The target was a BACON domain-containing protein from Sphingobacteriaceae.

Target sequence: MKKVTRWMALSLAVALIVSVSSCKKDKDSPNGTHKIVYKAEISGGGQISTAIFTNAQGDQTTQTDVNTTTWTSAELTIPESVQVIGFGCSGSGATASSTLKIQIYVDGNLVKENTGTGTILTASTTYSF

Starting minibinder: QSEKEEEFFEKFMERMIRSMRKLEEAEKNGDGELASFYRVLGRLMLDEMEEKFRKYGEKYRKEYEELKRFFYQ

In silico complex, binder last:
């Protein structure tokens, strides 16, 4: 595969655009930022191995060797300029009936959920603001 | 209004280019599972942004289409 070094998007200084007085009670984060929590849970036995998620800088990052049936991220404060976030998990189920449920919470509200089932567990989802 | 959304789309493009680099690094290191994970999530994120691209990202059409080719190959 050829690398194309011209994949540079023009970018301005890192001064984030904050919509001053974007304080809204109909959303839980009024100041142009969002509070994000990612959650995952296996039911029916098994363990989570890897989580991949959008971090506070808007980049995708991974956590490996989770090795639990539940996983919850730290609460992330994500600037308004991050217009889409993603979350995925993988793991193994103890039986064909084992399930992996993943969730994205935005400002305390569940906005996305997805599931996988079986001895090989994966689930991924995204949310746009 | 639309200038702010266009700037946000530019930042999305920058972040997707960095995600492409992480995928390439995973492939270079022989970590096929990690590469696959970045690829799947990258596809989903590009799909999620499709509507905003159509509204605010037209001047980045070539770059956006190249990213799609990269993640969907």

All structures and binding outcomes described here were computed by a model, and none was measured.

The first mutant carried two swaps in the binder's second helix, L34→I and L44→Q. L34 had grazed target T62, and L44 had rested on target S124. Predicted binding was improved, and this mutant became the template, the best design so far and the base for further swaps. I34 lay lightly against target T62 and T64, Q44 moved to target T126, and the binder shifted, with its R15 and Y38 making new backbone hydrogen bonds to the target. Glutamine may suit this hydroxyl-rich patch better than leucine, though neither swap was tested alone.

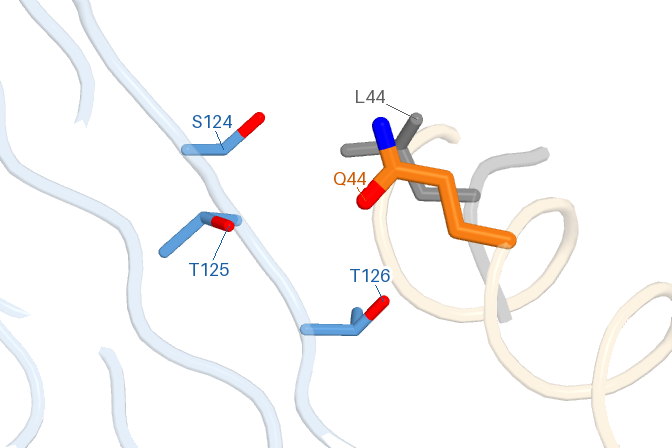
L44→Q beside target S124, T125 and T126, with the old side chain in gray, the new one in orange and target residues in blue. Dashes in these pictures mark polar contacts in a single prediction; the text follows the consensus of the predictions, so the two can differ.

L41→H and Q44→Y were tried together. L41 had sat against target I52, G86, F87 and S124, and Q44 against target T126. The modelled interface deteriorated sharply. H41 hydrogen-bonded to target Q60 but left I52, while Y44 lay on target S124 and T125. A polar ring may fit poorly in the largely nonpolar spot held by leucine, although the bulky tyrosine could also have been responsible.

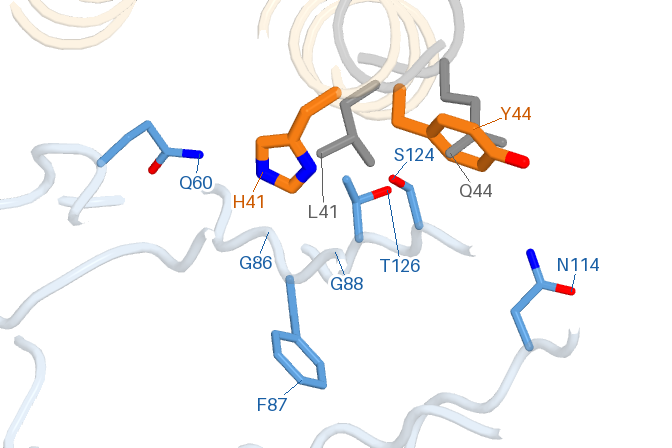
L41→H and Q44→Y among target Q60, G86, F87, S124 and T126.

E3→Q changed a first-helix residue that had only brushed target K25. The swap was predicted to be neutral, and the template was kept. Q3 made no lasting contact, so the charge here probably contributed little.

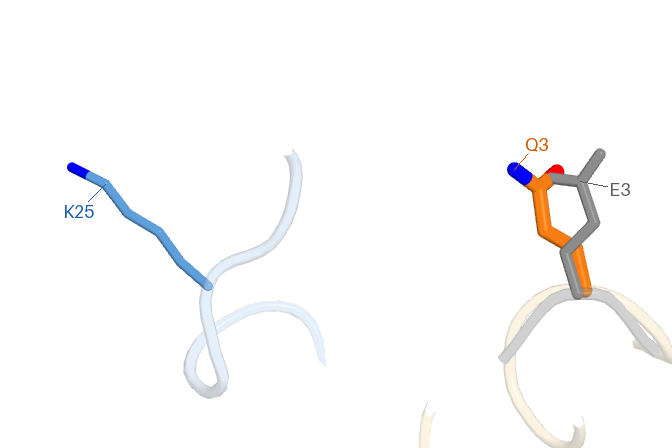
E3→Q near target K25.

The next mutant combined E7→D, F8→L, Y38→F and F53→R. E7 had formed a salt bridge with target K24, and F8 had touched target E80, S81 and Q83. Y38 had covered target I52, Q60 and T62 and hydrogen-bonded to the Q60 backbone, while F53 had leaned on target Q83. Together the swaps were predicted to impair binding. D7 and R53 made no persistent contacts, L8 no longer reached target E80, and F38 kept its neighbours without the hydrogen bond. Any of these losses could have contributed.

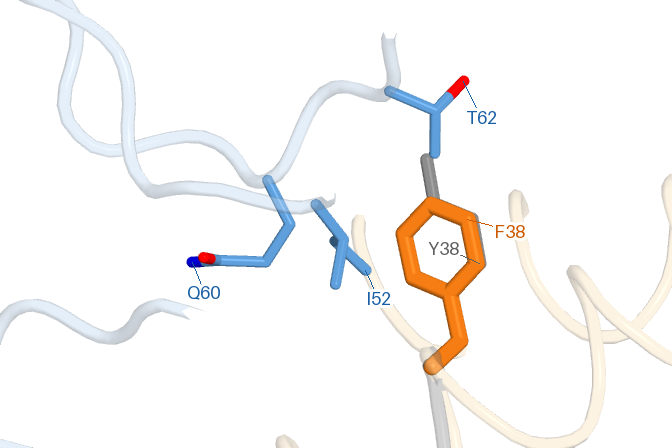
Y38→F at target I52, Q60 and T62, with the old binder overlaid on the new pose.

Y38→F was then paired with K4→M. Besides the tyrosine's contacts with target I52, Q60 and T62, this involved a salt bridge from binder K4 to target E80. The pair was predicted to be deleterious. M4 did not engage the target, F38 again lacked the hydrogen bond, and binder F8 came away from target E80 and S81. Both mutants containing F38 had fallen behind, which cast suspicion on that swap without isolating it.

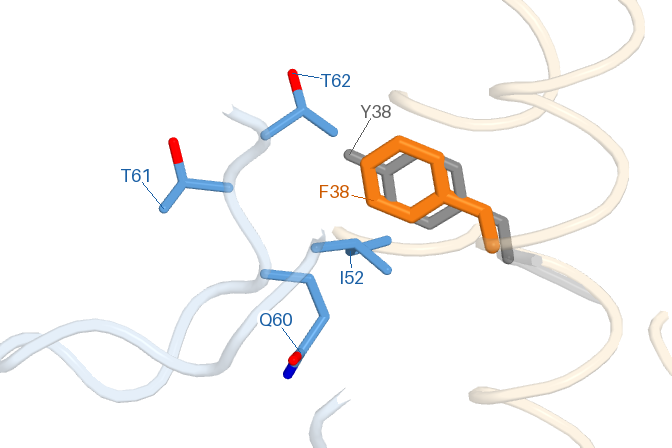
Y38→F beside target I52, Q60, T61 and T62.

F37→S, L41→I, E63→I and F70→W came next. F37 had spread over target I52, G88, C89, S90 and T122, and L41 over target I52, G86, F87 and S124. E63 had touched target L10, and F70 had been free of the target. Predicted binding was essentially unchanged, so the template stayed. S37 kept only target I52, while I41 held most of leucine's contacts and added target Q60. I63 met target A13, and W70 skimmed target R6. The large ring at 37 appeared dispensable, unless other changes offset its loss.

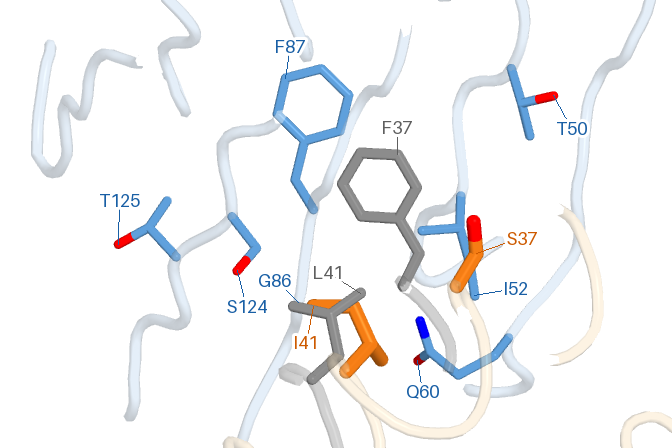
L41→I and F37→S among target T50, I52, Q60, G86, F87 and S124.

F37→L was tested alone, replacing the ring that had lain across target I52, G88, C89, S90 and T122. It was predicted to boost binding and became the template. L37 traded target T122 for T50 and kept the other contacts. Nearby, binder I34 settled on target T62, and binder Y38 hydrogen-bonded to it. The smaller, still hydrophobic leucine probably let the helix sit more comfortably on the target's strands.

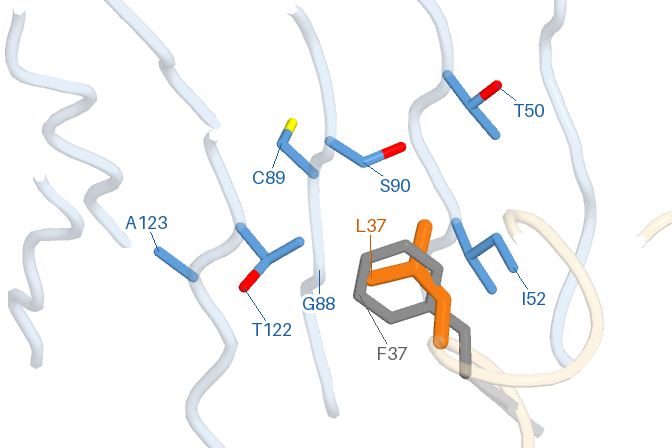
F37→L over target T50, I52, G88, C89, S90 and T122.

Another mutant brought together E5→S, L37→F, M49→Q and K52→L. E5 had grazed target Q83, and L37 had occupied the patch around target T50 and I52. M49 had touched target Q83 and V84, and K52 had hydrogen-bonded to target Q83. Predicted binding was greatly reduced. S5, Q49 and L52 all lacked contact with target Q83, and F37 moved back from target T50 to T122. Reversing the previous gain probably accounted for part of the drop, and releasing Q83 may have added to it.

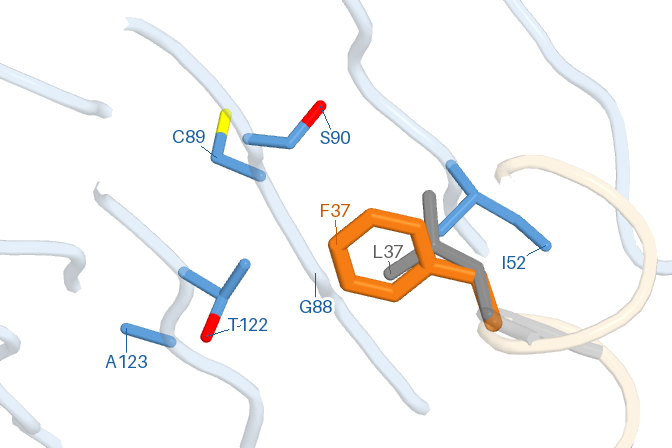
L37→F near target I52, G88, C89, S90 and T122, with the old binder overlaid on the new pose.

K4→L, F8→I, E33→R and Q44→S were made together. K4 had paired with target E80, and F8 had touched target E80, S81 and Q83. E33 had hydrogen-bonded to target S49 and S90, and Q44 to target S124. The set was predicted to be neutral and was not carried forward. L4 moved to target S29 and P30, and I8 kept only target S81. R33 bonded to the backbone of target G91 and L121, and S44 to target T126. New polar partners may have compensated for the old ones.

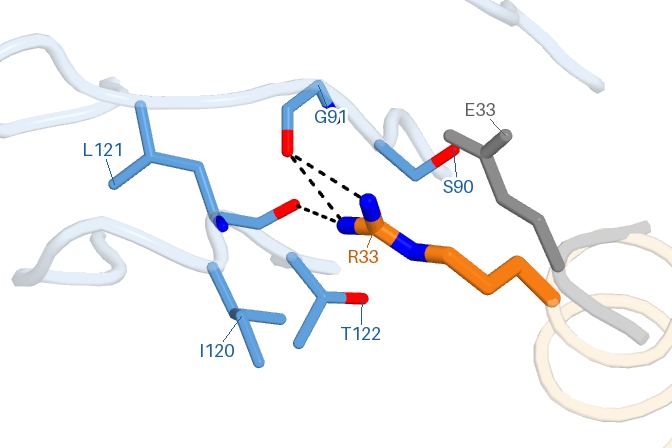
E33→R near target S90, G91 and L121, with the old binder overlaid on the new pose.

The following mutant carried M20→R, M45→I, E48→A and M49→Q. M20 had made no regular contact, while M45 had lain on target Q60, V84 and I85. E48 had touched target V84 and hydrogen-bonded to T126 and S128, and M49 had met target Q83 and V84. The modelled interface improved, making this the new template. The binder shifted, with I45 touching only target Q60, Q49 only target V84, and A48 just skimming glutamate's former partners. R20 stayed clear of the target. These thinner contacts did not explain the gain, though smaller side chains at 45 and 48 may have eased the fit.

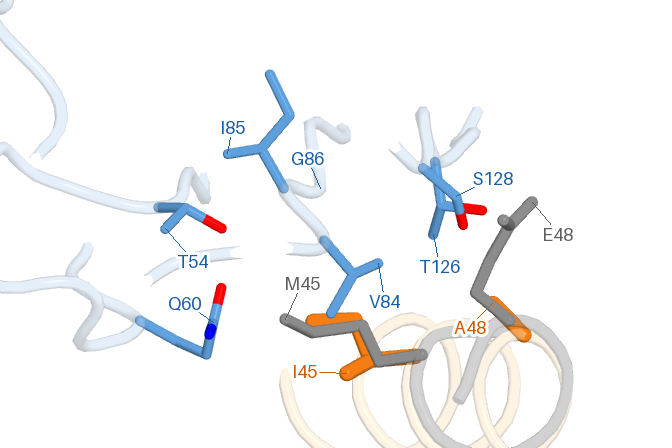
M45→I and E48→A near target Q60, V84, I85, T126 and S128.

E5→D, F12→Y, L37→Y and V40→Y followed. E5 had been out of contact, F12 had rested on target V84, L37 had covered target T50, I52 and S90, and V40 had brushed target S124. The swaps were predicted to diminish binding. The binder adopted a different pose, in which neither D5 nor Y12 held the target. Y37 hydrogen-bonded to target Q60 and the G86 backbone, and Y40 lay along target S124, T125 and T126. The added bulk may have forced a poorer arrangement despite these new contacts.

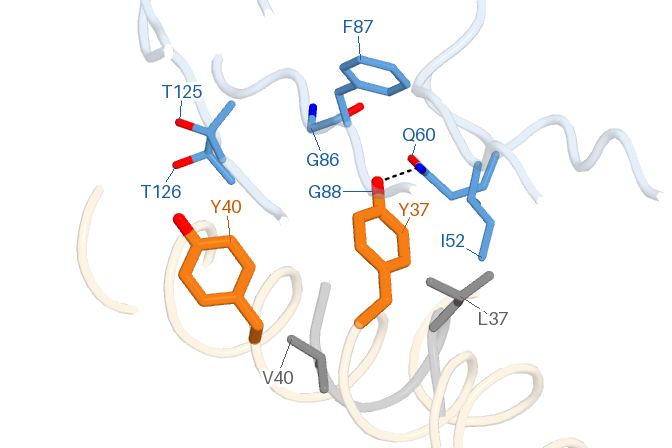
L37→Y and V40→Y among target I52, Q60, G86, F87, T125 and T126.

R15→M replaced an arginine that had hydrogen-bonded to the backbone of target Q57 and lain against G58. Predicted binding was reduced. M15 still touched target G58 but could not donate the hydrogen bond. As this was the only swap, it suggested that arginine's polar tip mattered beside the target's exposed backbone carbonyls.

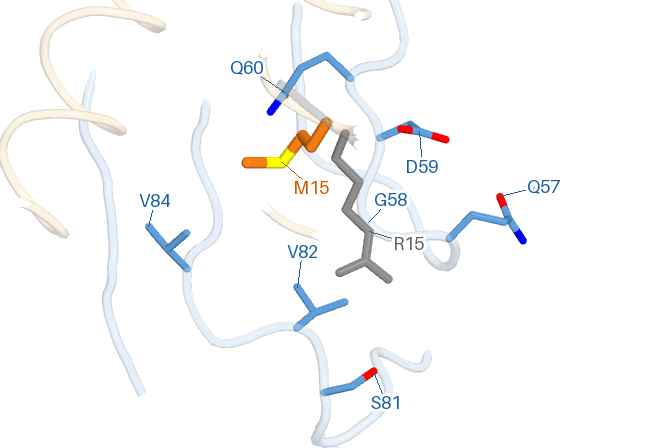
R15→M near target Q57, G58, D59 and Q60.

E3→R, E5→W, E6→L and F8→L all fell early in the first helix, where of these residues only F8 had held the target, at Q83. The modelled interface neither improved nor deteriorated appreciably, and the template was retained. W5 took over target Q83, L8 moved to target S81, and R3 and L6 stayed out of contact. This end of the helix seemed tolerant of very different side chains.

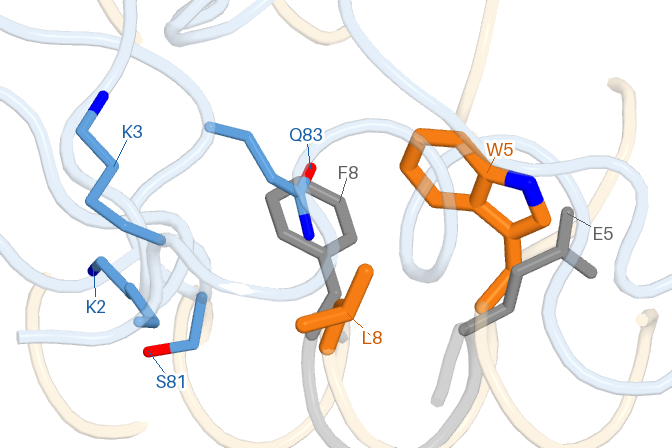
F8→L and E5→W near target S81 and Q83.

A further mutant combined E3→M, F8→T, R18→N and S19→H. E3 had been free, F8 had touched target Q83, R18 had formed a salt bridge with target D59, and S19 had grazed target Q60. The combination was predicted to be deleterious. The binder shifted, with M3 still free, T8 on target Q83 and H19 on target Q60. N18 kept a hydrogen bond to target D59, so losing the charge pairing was a plausible, though unisolated, cause.

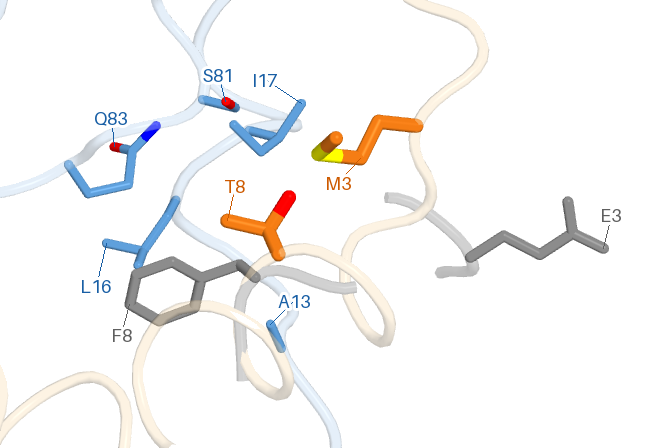
F8→T and E3→M with target A13, L16, I17, S81 and Q83, the old binder overlaid on the new pose.

R18→P and K22→I replaced the binder's salt bridge partner for target D59 and a lysine that had hydrogen-bonded to the target Q60 backbone. They were predicted to impair binding severely. P18 hardly reached target D59, and I22 lost touch with the target. Both polar links to this strand were gone, and a proline in mid-helix may also have strained the binder.

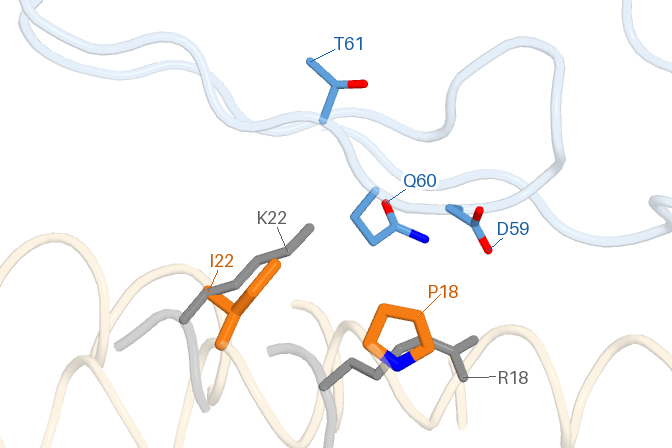
K22→I and R18→P opposite target D59, Q60 and T61.

Q1→S and Q44→N changed the binder's free first residue and a glutamine that had lain against and hydrogen-bonded to target S124. Predicted binding was about the same, leaving the template in place. S1 remained free, and N44 kept the hydrogen bond with less packing. A shorter amide apparently served as well.

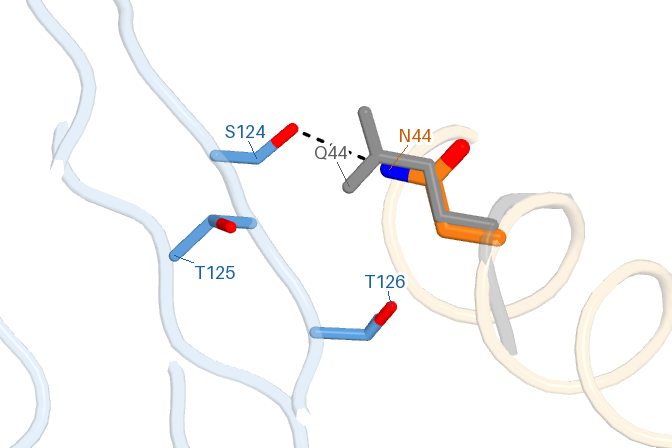
Q44→N beside target S124, T125 and T126.

K11→N, R15→F, L37→F and Q49→E were tried as a set. K11 had brushed target S81, and R15 had engaged target Q57 and G58. L37 had covered target T50, I52 and S90, and Q49 had touched target V84. Predicted binding was drastically reduced. The model could not place the binder reliably, so no new contacts could be assigned. Removing R15 and restoring F37 both ran against earlier single-swap results, making them the likeliest causes.

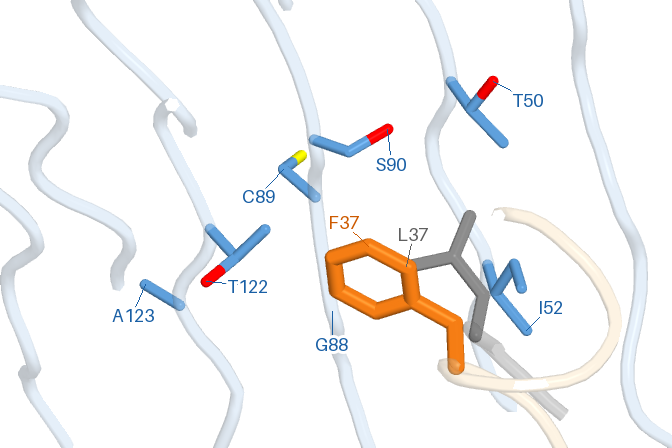
L37→F with target T50, I52, G88, C89 and S90.

E6→R and Y38→L altered a non-contacting glutamate and the tyrosine lying over target I52, Q60 and T62. The pair was predicted to be neutral and was not adopted. R6 stayed free, and L38 kept target I52 and Q60. The binder shifted, and its R15 exchanged the backbone of target Q57 for that of G58, V82 and V84. Those bonds may have compensated, but on this template neither the ring nor the hydroxyl at 38 appeared essential.

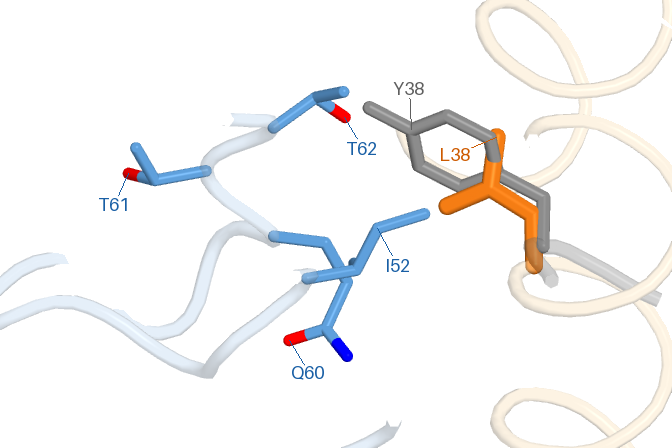
Y38→L at target I52, Q60, T61 and T62.

E5→Q and E7→A removed two binder charges that had no stable partner on the target. Predicted binding was effectively unchanged, and the template stood. Neither new residue engaged the target. The salt bridge from binder K4 to target E80 disappeared, again suggesting that it was dispensable.

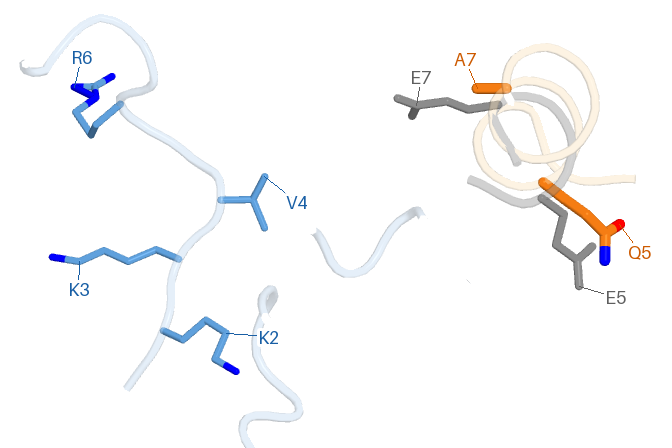
E5→Q and E7→A with target K2, K3, V4 and R6.

The best design overall carried M20→R, L34→I, F37→L, L44→Q, M45→I, E48→A and M49→Q. Its predicted binding was much improved over the start, and its interface was modelled with confidence.

Final minibinder: QSEKEEEFFEKFMERMIRSRRKLEEAEKNGDGEIASLYRVLGRQILDAQEEKFRKYGEKYRKEYEELKRFFYQ

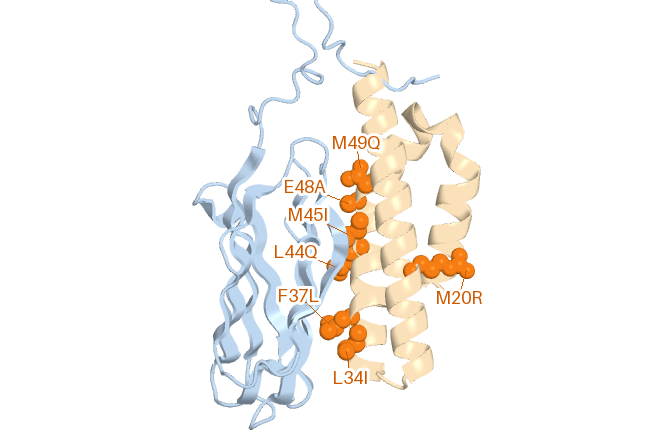
The final complex, with the target in pale blue, the binder in pale orange and side chains that differ from the start as orange spheres.

The predictions favored a second helix that laid medium-sized aliphatic side chains on the target's strands. Leucine did best at binder position 37, over target T50, I52 and S90. Leucine, or possibly isoleucine, suited 41 over target I52, G86 and F87, and tyrosine or leucine suited 38 over target I52 and Q60. A modest polar residue (glutamine, asparagine or serine) fitted 44 near target S124 and T126. I34, I45, A48 and Q49 were favored only as parts of combined swaps.

Along the first helix, the predictions favored basic hydrogen-bond donors facing the target's stretch from Q57 to Q60: R15 for the backbone, supported by a single swap, and R18 for D59 and K22 for the Q60 backbone, supported by combinations. Binder positions 3 to 8 were comparatively permissive. The changes to avoid were an aromatic ring at 37 and a nonpolar residue at 15. On less direct evidence, so were histidine at 41, tyrosine at 40 or 44, phenylalanine at 38, proline at 18, and loss of the hydrogen bond from binder K52 to target Q83.